Designing a nanobody against a Dyella DUF4189 protein

The target, a DUF4189 domain-containing protein from an unclassified Dyella, offers a site built largely of strands. A binder must satisfy exposed backbone groups and cover hydrophobic side chains while accommodating charges of both signs nearby. Here every structure is a model, and every verdict on binding comes from a computed assessment of the interface, with nothing measured.

Target sequence, possibly one domain of the protein: MRYLSRWGSIATSNTTQKMGVSFGELSQSIAQRNAMERCASPDCRIDFTYRDQCVAVAWGATYSSMSSAMTVDEASAISMKRCRKKTSDCQIVYTECSPAEQVP

Starting nanobody: QVQLVESGGGLVQAGGSLRLSCAASGITVPIYFMGWYRQAPGKERELVAGINWRSGSTYYADSVKGRFTISRDNAKNTVYLQMNSLKPEDTAVYYCAALVGDYSLQLYWGQGTQVTVSS

Predicted structure:
Amino acid sequence: MRYLSRWGSIATSNTTQKMGVSFGELSQSIAQRNAMERCASPDCRIDFTYRDQCVAVAWGATYSSMSSAMTVDEASAISMKRCRKKTSDCQIVYTECSPAEQVP
Amino acid sequence: QVQLVESGGGLVQAGGSLRLSCAASGITVPIYFMGWYRQAPGKERELVAGINWRSGSTYYADSVKGRFTISRDNAKNTVYLQMNSLKPEDTAVYYCAALVGDYSLQLYWGQGTQVTVSS
């Protein structure tokens, strides 16, 4: 029984407030390229890349955090904890999973 | 084209209540988050309350906990903010915001609705 890694990535733009996301991609470079293309702005940058896990994004007034873990609940708890260390008004705004794919 | 339309603002005496509504139209892709921000004159815009659209989990700023309640109607792509026990410091323009998209997520803003709480 074999597993193939599946990658996800998040790119953001401060000027347009767009967020390009990817998940389930075959490689890190594909995940990052697709996230950047979907963010679609000159000031886009990769903020987070993960593999075989779930991601959670927390937004607060003056800070955002992104963390990954095996479940959405765990990733959300980590992101909220990190966000709350910096600011008081944190909220989970995006979650996604990119689990490894089992193949014959 | 995504549009957010707020309603329900106005003038109210301290201790009073208001209910804000925000209807999202032009939604052809998933909503990830909807929430309420506010901005008082000379201050930065701050998140007041929000709903994660996938989980239904809610958030409240410490300054409004126990007084404000956010809720939603998924079928109408509408979020509500019930504001009770209003204080003069709640005076601000209240903005609806939504994070919407498929793989290209965009934060959209409403026009704002004025809430004024007199003492």

Numbering runs sequentially along each chain, without an antibody scheme. The nanobody's CDR3 loop initially pairs its backbone with target M19 and V21, while CDR1 and CDR2 meet the stretch from target D89 to E96. All mutations are in the binder, and each mutant is made from and compared with the incumbent, the best design so far.

1. What does Q106→L do in CDR3? The mutant is expected to be a stronger binder and becomes the incumbent. Glutamine hydrogen-bonds to the backbone of target T16 and rests against K18. Leucine gives up that bond but touches both Q17 and K18. It may suit the nonpolar stems of these side chains, though the contacts alone do not establish the cause.

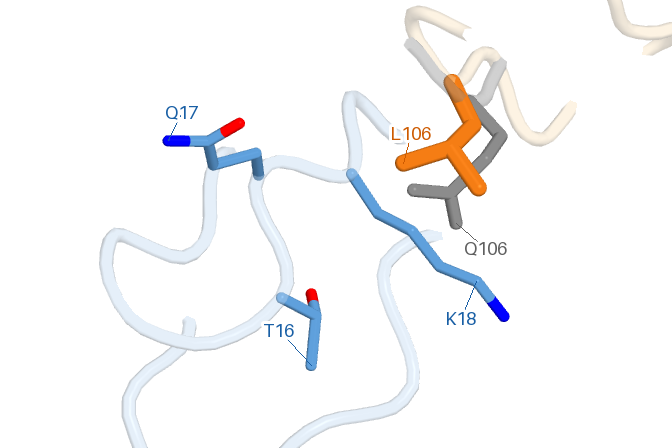
Binder Q106→L beside target T16, Q17 and K18, with the old side chain gray, the new one orange and target residues blue. Only one of the repeated predictions is pictured each time, with dashes for its possible hydrogen bonds; the description keeps to bonds found in a majority of the models.

2. How do F33→Y in CDR1, R54→K in CDR2 and S104→T in CDR3 fare together? The mutant scores far above the incumbent, and all three are kept. Y33 lies against target Q91 and V93, as phenylalanine does. K54 preserves the hydrogen bond to the backbone of target T95 and the salt bridge with E96. T104 retains the bond to the backbone of target R38 and adds packing against K18 and R38. Its extra methyl group may help, but no single mutation can be credited.

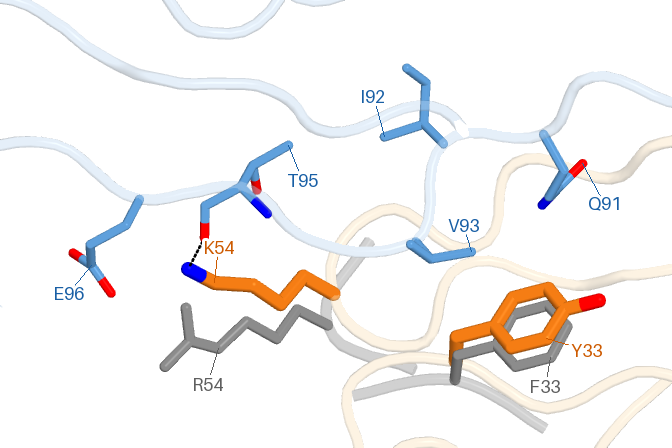
Binder F33→Y and R54→K with target Q91, I92, V93, T95 and E96.

3. What follows from L106→F? The mutation is predicted to be strongly deleterious, so leucine stays. Phenylalanine still reaches target K18 but loses Q17. A broad, rigid ring may fit this spot less easily than a smaller or more flexible chain.

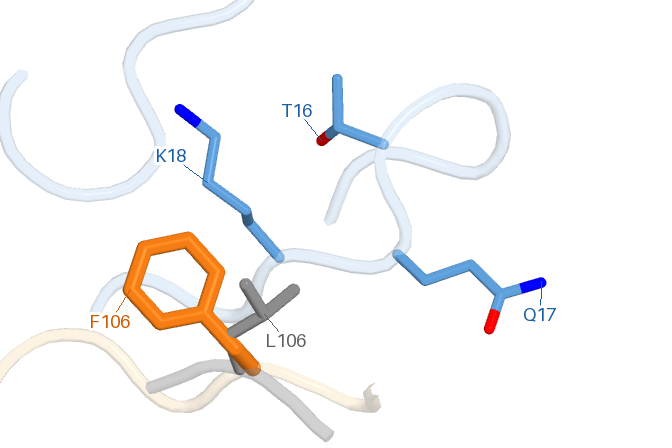
Binder L106→F near target T16, Q17 and K18.

4. What is the effect of Y32→H in CDR1? It is expected to help greatly and is carried forward. Both rings rest on target Y94, so the visible gains lie elsewhere: binder framework residue Y37 now hydrogen-bonds to target Q91, and binder Y59 to the backbone of target I92. The smaller ring may let the nanobody settle differently against this strand.

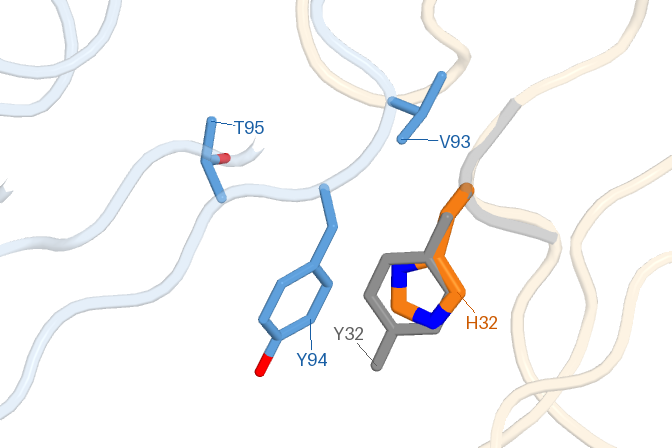
Binder Y32→H alongside target V93, Y94 and T95.

5. What happens with G50→L and Y59→F in CDR2, plus L105→M in CDR3? A much weaker binder is expected, and the incumbent stands. The mutant cannot be placed reliably on the target, so only the old contacts are known. G50 grazes target Q91, Y59 lies against target M80, Q91 and I92, and L105 covers target M19, V21 and Y94. Added bulk at 50, the missing hydroxyl at 59 and the reshaped chain at 105 could each contribute.

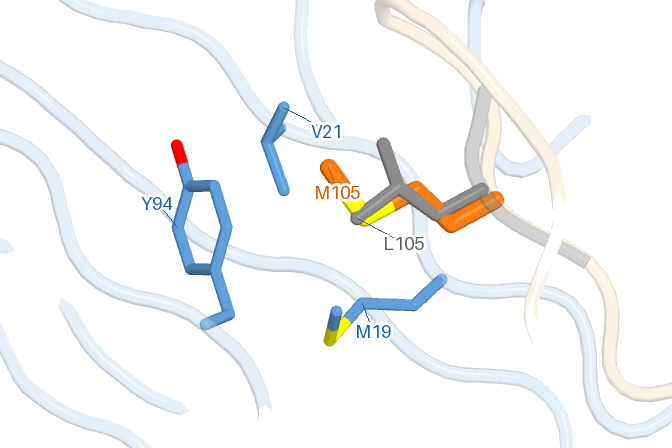
Binder L105→M with target M19, V21 and Y94.

6. What does L106→Q do in the current background? It is predicted to be neutral, and leucine is retained. Glutamine touches target K18 without the Q17 contact or its original bond to T16. Leucine's earlier advantage therefore seems to depend on the rest of the binder, and touching Q17 appears dispensable.

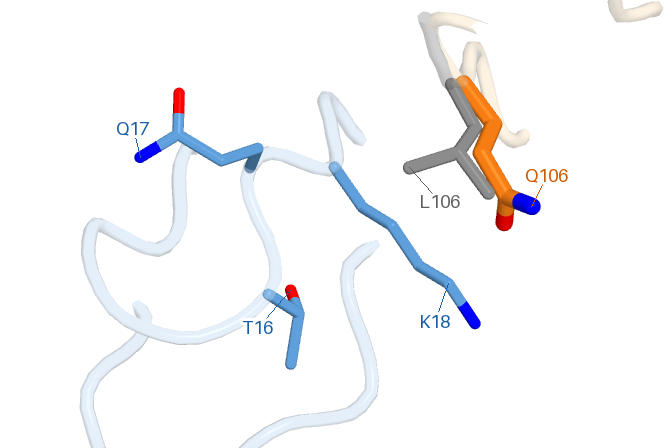
Binder L106→Q next to target T16, Q17 and K18.

7. How does the combination of Y33→L, Y59→L and T104→Q compare? It scores far below the incumbent and is dropped. No dependable model of the complex emerges. In the incumbent, Y33 now hydrogen-bonds to target Q91 and Y59 to the backbone of target I92, which leucine side chains cannot do. Glutamine also replaces a compact threonine beside target K18. These possible costs cannot be separated.

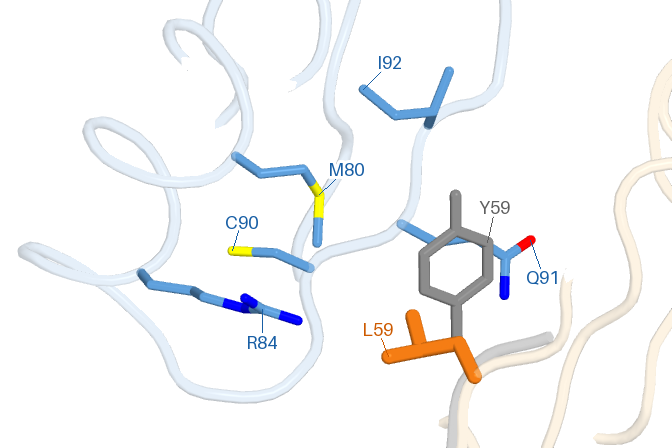
Binder Y59→L among target M80, R84, C90, Q91 and I92.

8. What comes of H32→T, Y59→F and, in CDR3, L107→V? Together they are expected to hurt badly, and none is kept. T32 only brushes target V93 and Y94, whereas histidine rests on Y94. F59 keeps contact with target I92 but loses the hydrogen bond to it, along with M80 and Q91. V107 still meets target W59. Binder N52 and K54 also lose their bonds to the backbone of target I92 and T95, suggesting that the whole strand is held more loosely.

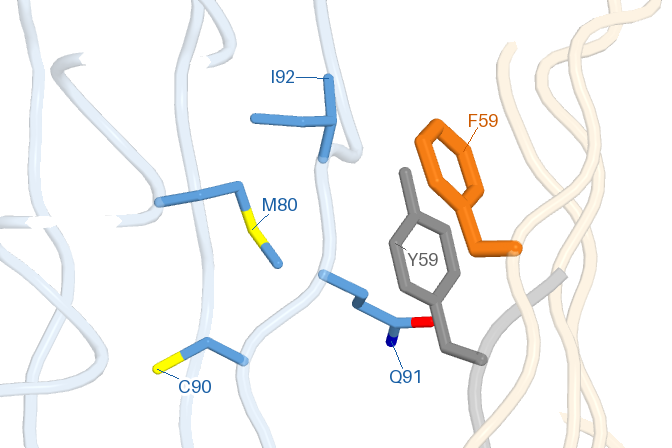
Binder Y59→F with target M80, C90, Q91 and I92.

9. Where do Y33→R, S57→T in CDR2 and L106→Y leave the design? The set is predicted to be highly deleterious and is discarded. The mutant's position on the target is uncertain. Arginine replaces a ring that lies against target Q91 and V93, and tyrosine puts a ring at 106, where phenylalanine fares poorly. Either might matter, while S57 has no consistent target contact to lose.

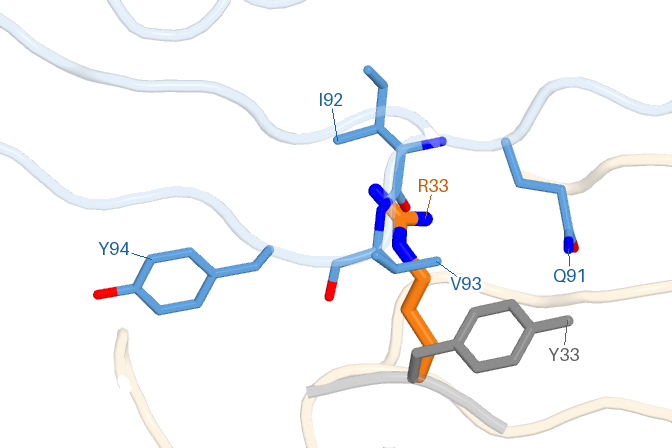
Binder Y33→R, laid onto the earlier design's pose, with target Q91, I92, V93 and Y94.

10. What does Y59→S do by itself? The mutant is expected to be a weaker binder, so tyrosine remains. Serine touches only target Q91, losing M80 and both the packing and the hydrogen bond at I92. Binder E46 also comes close to target D89, pairing two negative charges. A hydroxyl on so short a chain apparently cannot replace tyrosine's reach and surface.

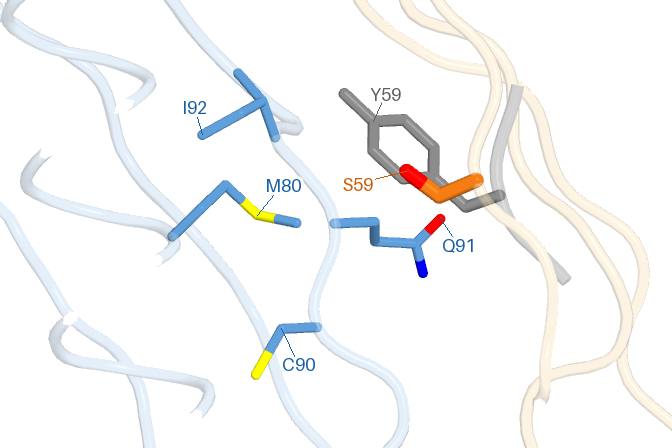
Binder Y59→S near target M80, C90, Q91 and I92.

11. How do Y59→R and the CDR3 mutations Y103→E and L106→D fare? This mutant scores far below the incumbent and is set aside. E103 keeps its backbone bond with target V21 and forms a salt bridge with R38, but loses tyrosine's contact with F23. D106 forms a salt bridge with target K18. R59 touches target Q91, loses M80 and I92, and approaches the positive R84. Binder Y37 also loses its bond to Q91. The new ion pairs seemingly fail to offset the lost contacts and the repulsion.

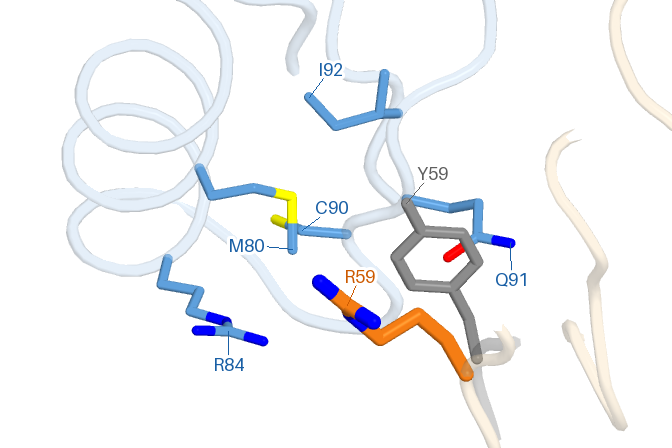
Binder Y59→R among target M80, R84, C90, Q91 and I92.

12. What is the result of L105→Y? The prediction is for a much weaker binder, and leucine stays. In the incumbent, L105 bonds backbone to backbone with target M19 and nestles against M19, V21 and Y94. The mutant yields no trustworthy placement. A large ring with a polar tip probably fits this hydrophobic patch poorly.

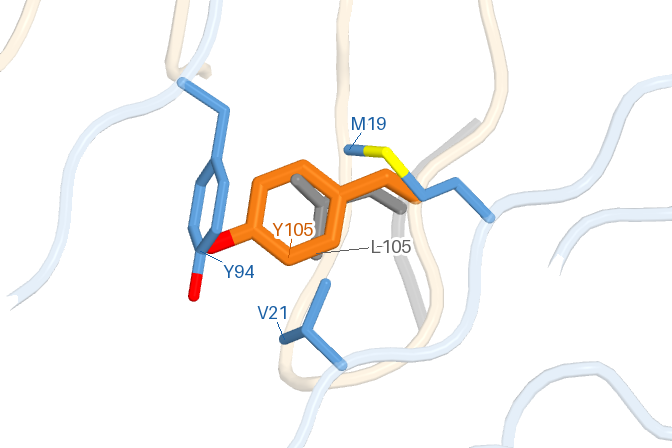
Binder L105→Y with target M19, V21 and Y94.

13. What about L106→E? It is expected to make little difference, and the incumbent is unchanged. Glutamate loses target Q17 but lies along K18 and forms a salt bridge with it. Exposed ion pairs often gain little over contact with water, which may explain the tie.

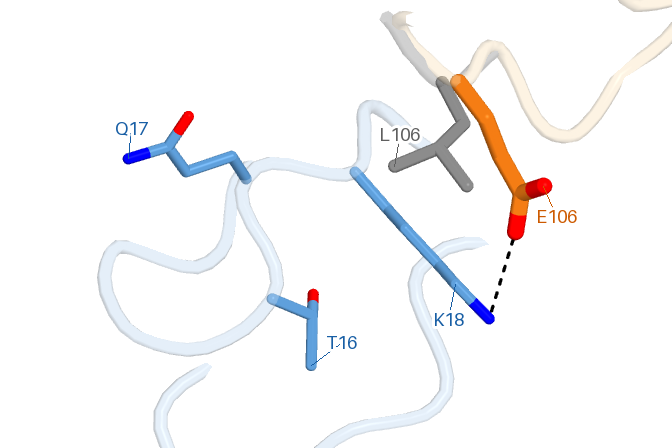
Binder L106→E beside target T16, Q17 and K18.

14. What does L105→M do alone? It is expected to hurt severely and is not adopted. Methionine keeps the backbone bond with target M19 and the packing against M19, V21 and Y94, so the local contacts do not explain the result. Elsewhere, binder Y37 loses its bond to target Q91, and binder Y59 loses target M80 and its bond to I92. Leucine's branched shape may set how the whole nanobody sits.

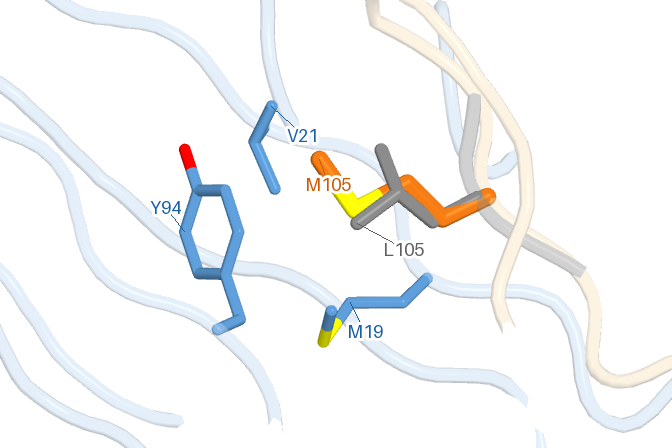
Binder L105→M against target M19, V21 and Y94.

15. How does T104→P compare? It scores far below the incumbent, so threonine is kept. Threonine touches target K18 and hydrogen-bonds to the backbone of R38, while the mutant has no reliable bound arrangement. Proline lacks both a hydroxyl and a backbone NH, and it may distort the loop between binder residues 103 and 105, which pair with the target strand.

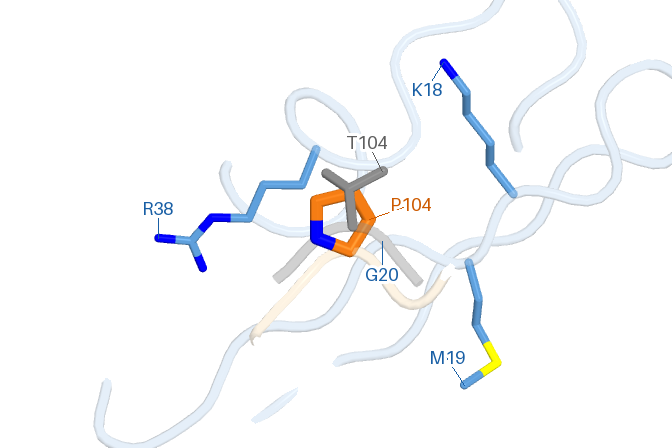
Binder T104→P, laid onto the earlier design's pose, with target K18, M19, G20 and R38.

16. What follows from K54→V? The mutation is predicted to be neutral, and lysine stays. In the incumbent, K54 hydrogen-bonds to the backbone of target T95 but no longer shows the E96 salt bridge. Valine makes no lasting target contact, which suggests that this position contributes little.

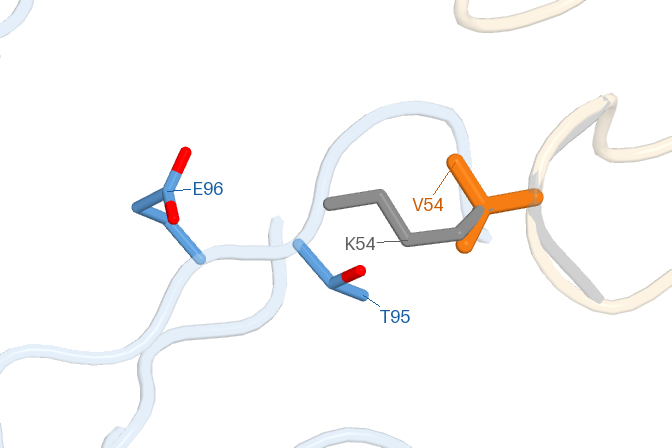
Binder K54→V near target T95 and E96.

The best design overall is the fourth mutant, carrying Y32→H, F33→Y, R54→K, S104→T and Q106→L. Its interface is modelled with confidence, and it is expected to be a far stronger binder than the starting nanobody.

Final sequence: QVQLVESGGGLVQAGGSLRLSCAASGITVPIHYMGWYRQAPGKERELVAGINWKSGSTYYADSVKGRFTISRDNAKNTVYLQMNSLKPEDTAVYYCAALVGDYTLLLYWGQGTQVTVSS

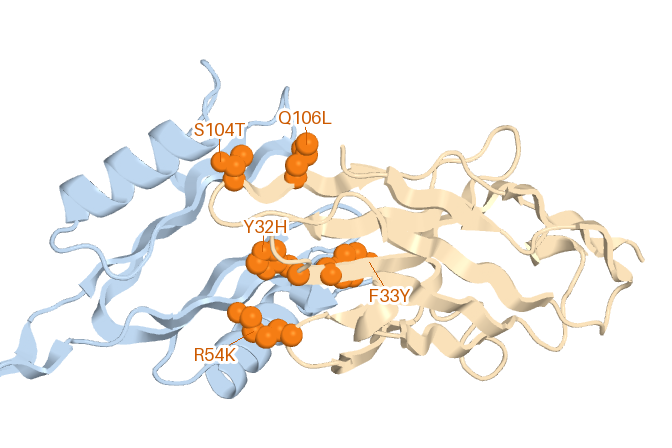
The final complex, with the target pale blue, the binder pale orange and side chains that differ from the start as orange spheres.

The predictions favor a binder that holds two stretches of target strand. Along the first, binder Y103 and L105 pair with the backbone of target V21 and M19. Leucine is preferred at 105, over both methionine and tyrosine, and compact, polar threonine suits 104. The ring of binder Y103 against target F23 and R38, and binder L99 and L107 against target W59, complete this side, though none is tested alone.

Along the second, the models favor histidine over tyrosine at binder 32, against target Y94, and tyrosine at binder 59, which packs against target M80, Q91 and I92 and bonds to the I92 backbone. Binder Y33 and Y37 hydrogen-bond to target Q91, and binder N52 to the backbone of I92, though their separate contributions are unknown.

There is more freedom at binder 54, which accepts lysine or valine, and at 106, which accepts leucine, glutamine or glutamate. The predictions argue against an aromatic ring at 106, proline at 104, a short side chain at 59, and giving up well-packed tyrosines for charged residues.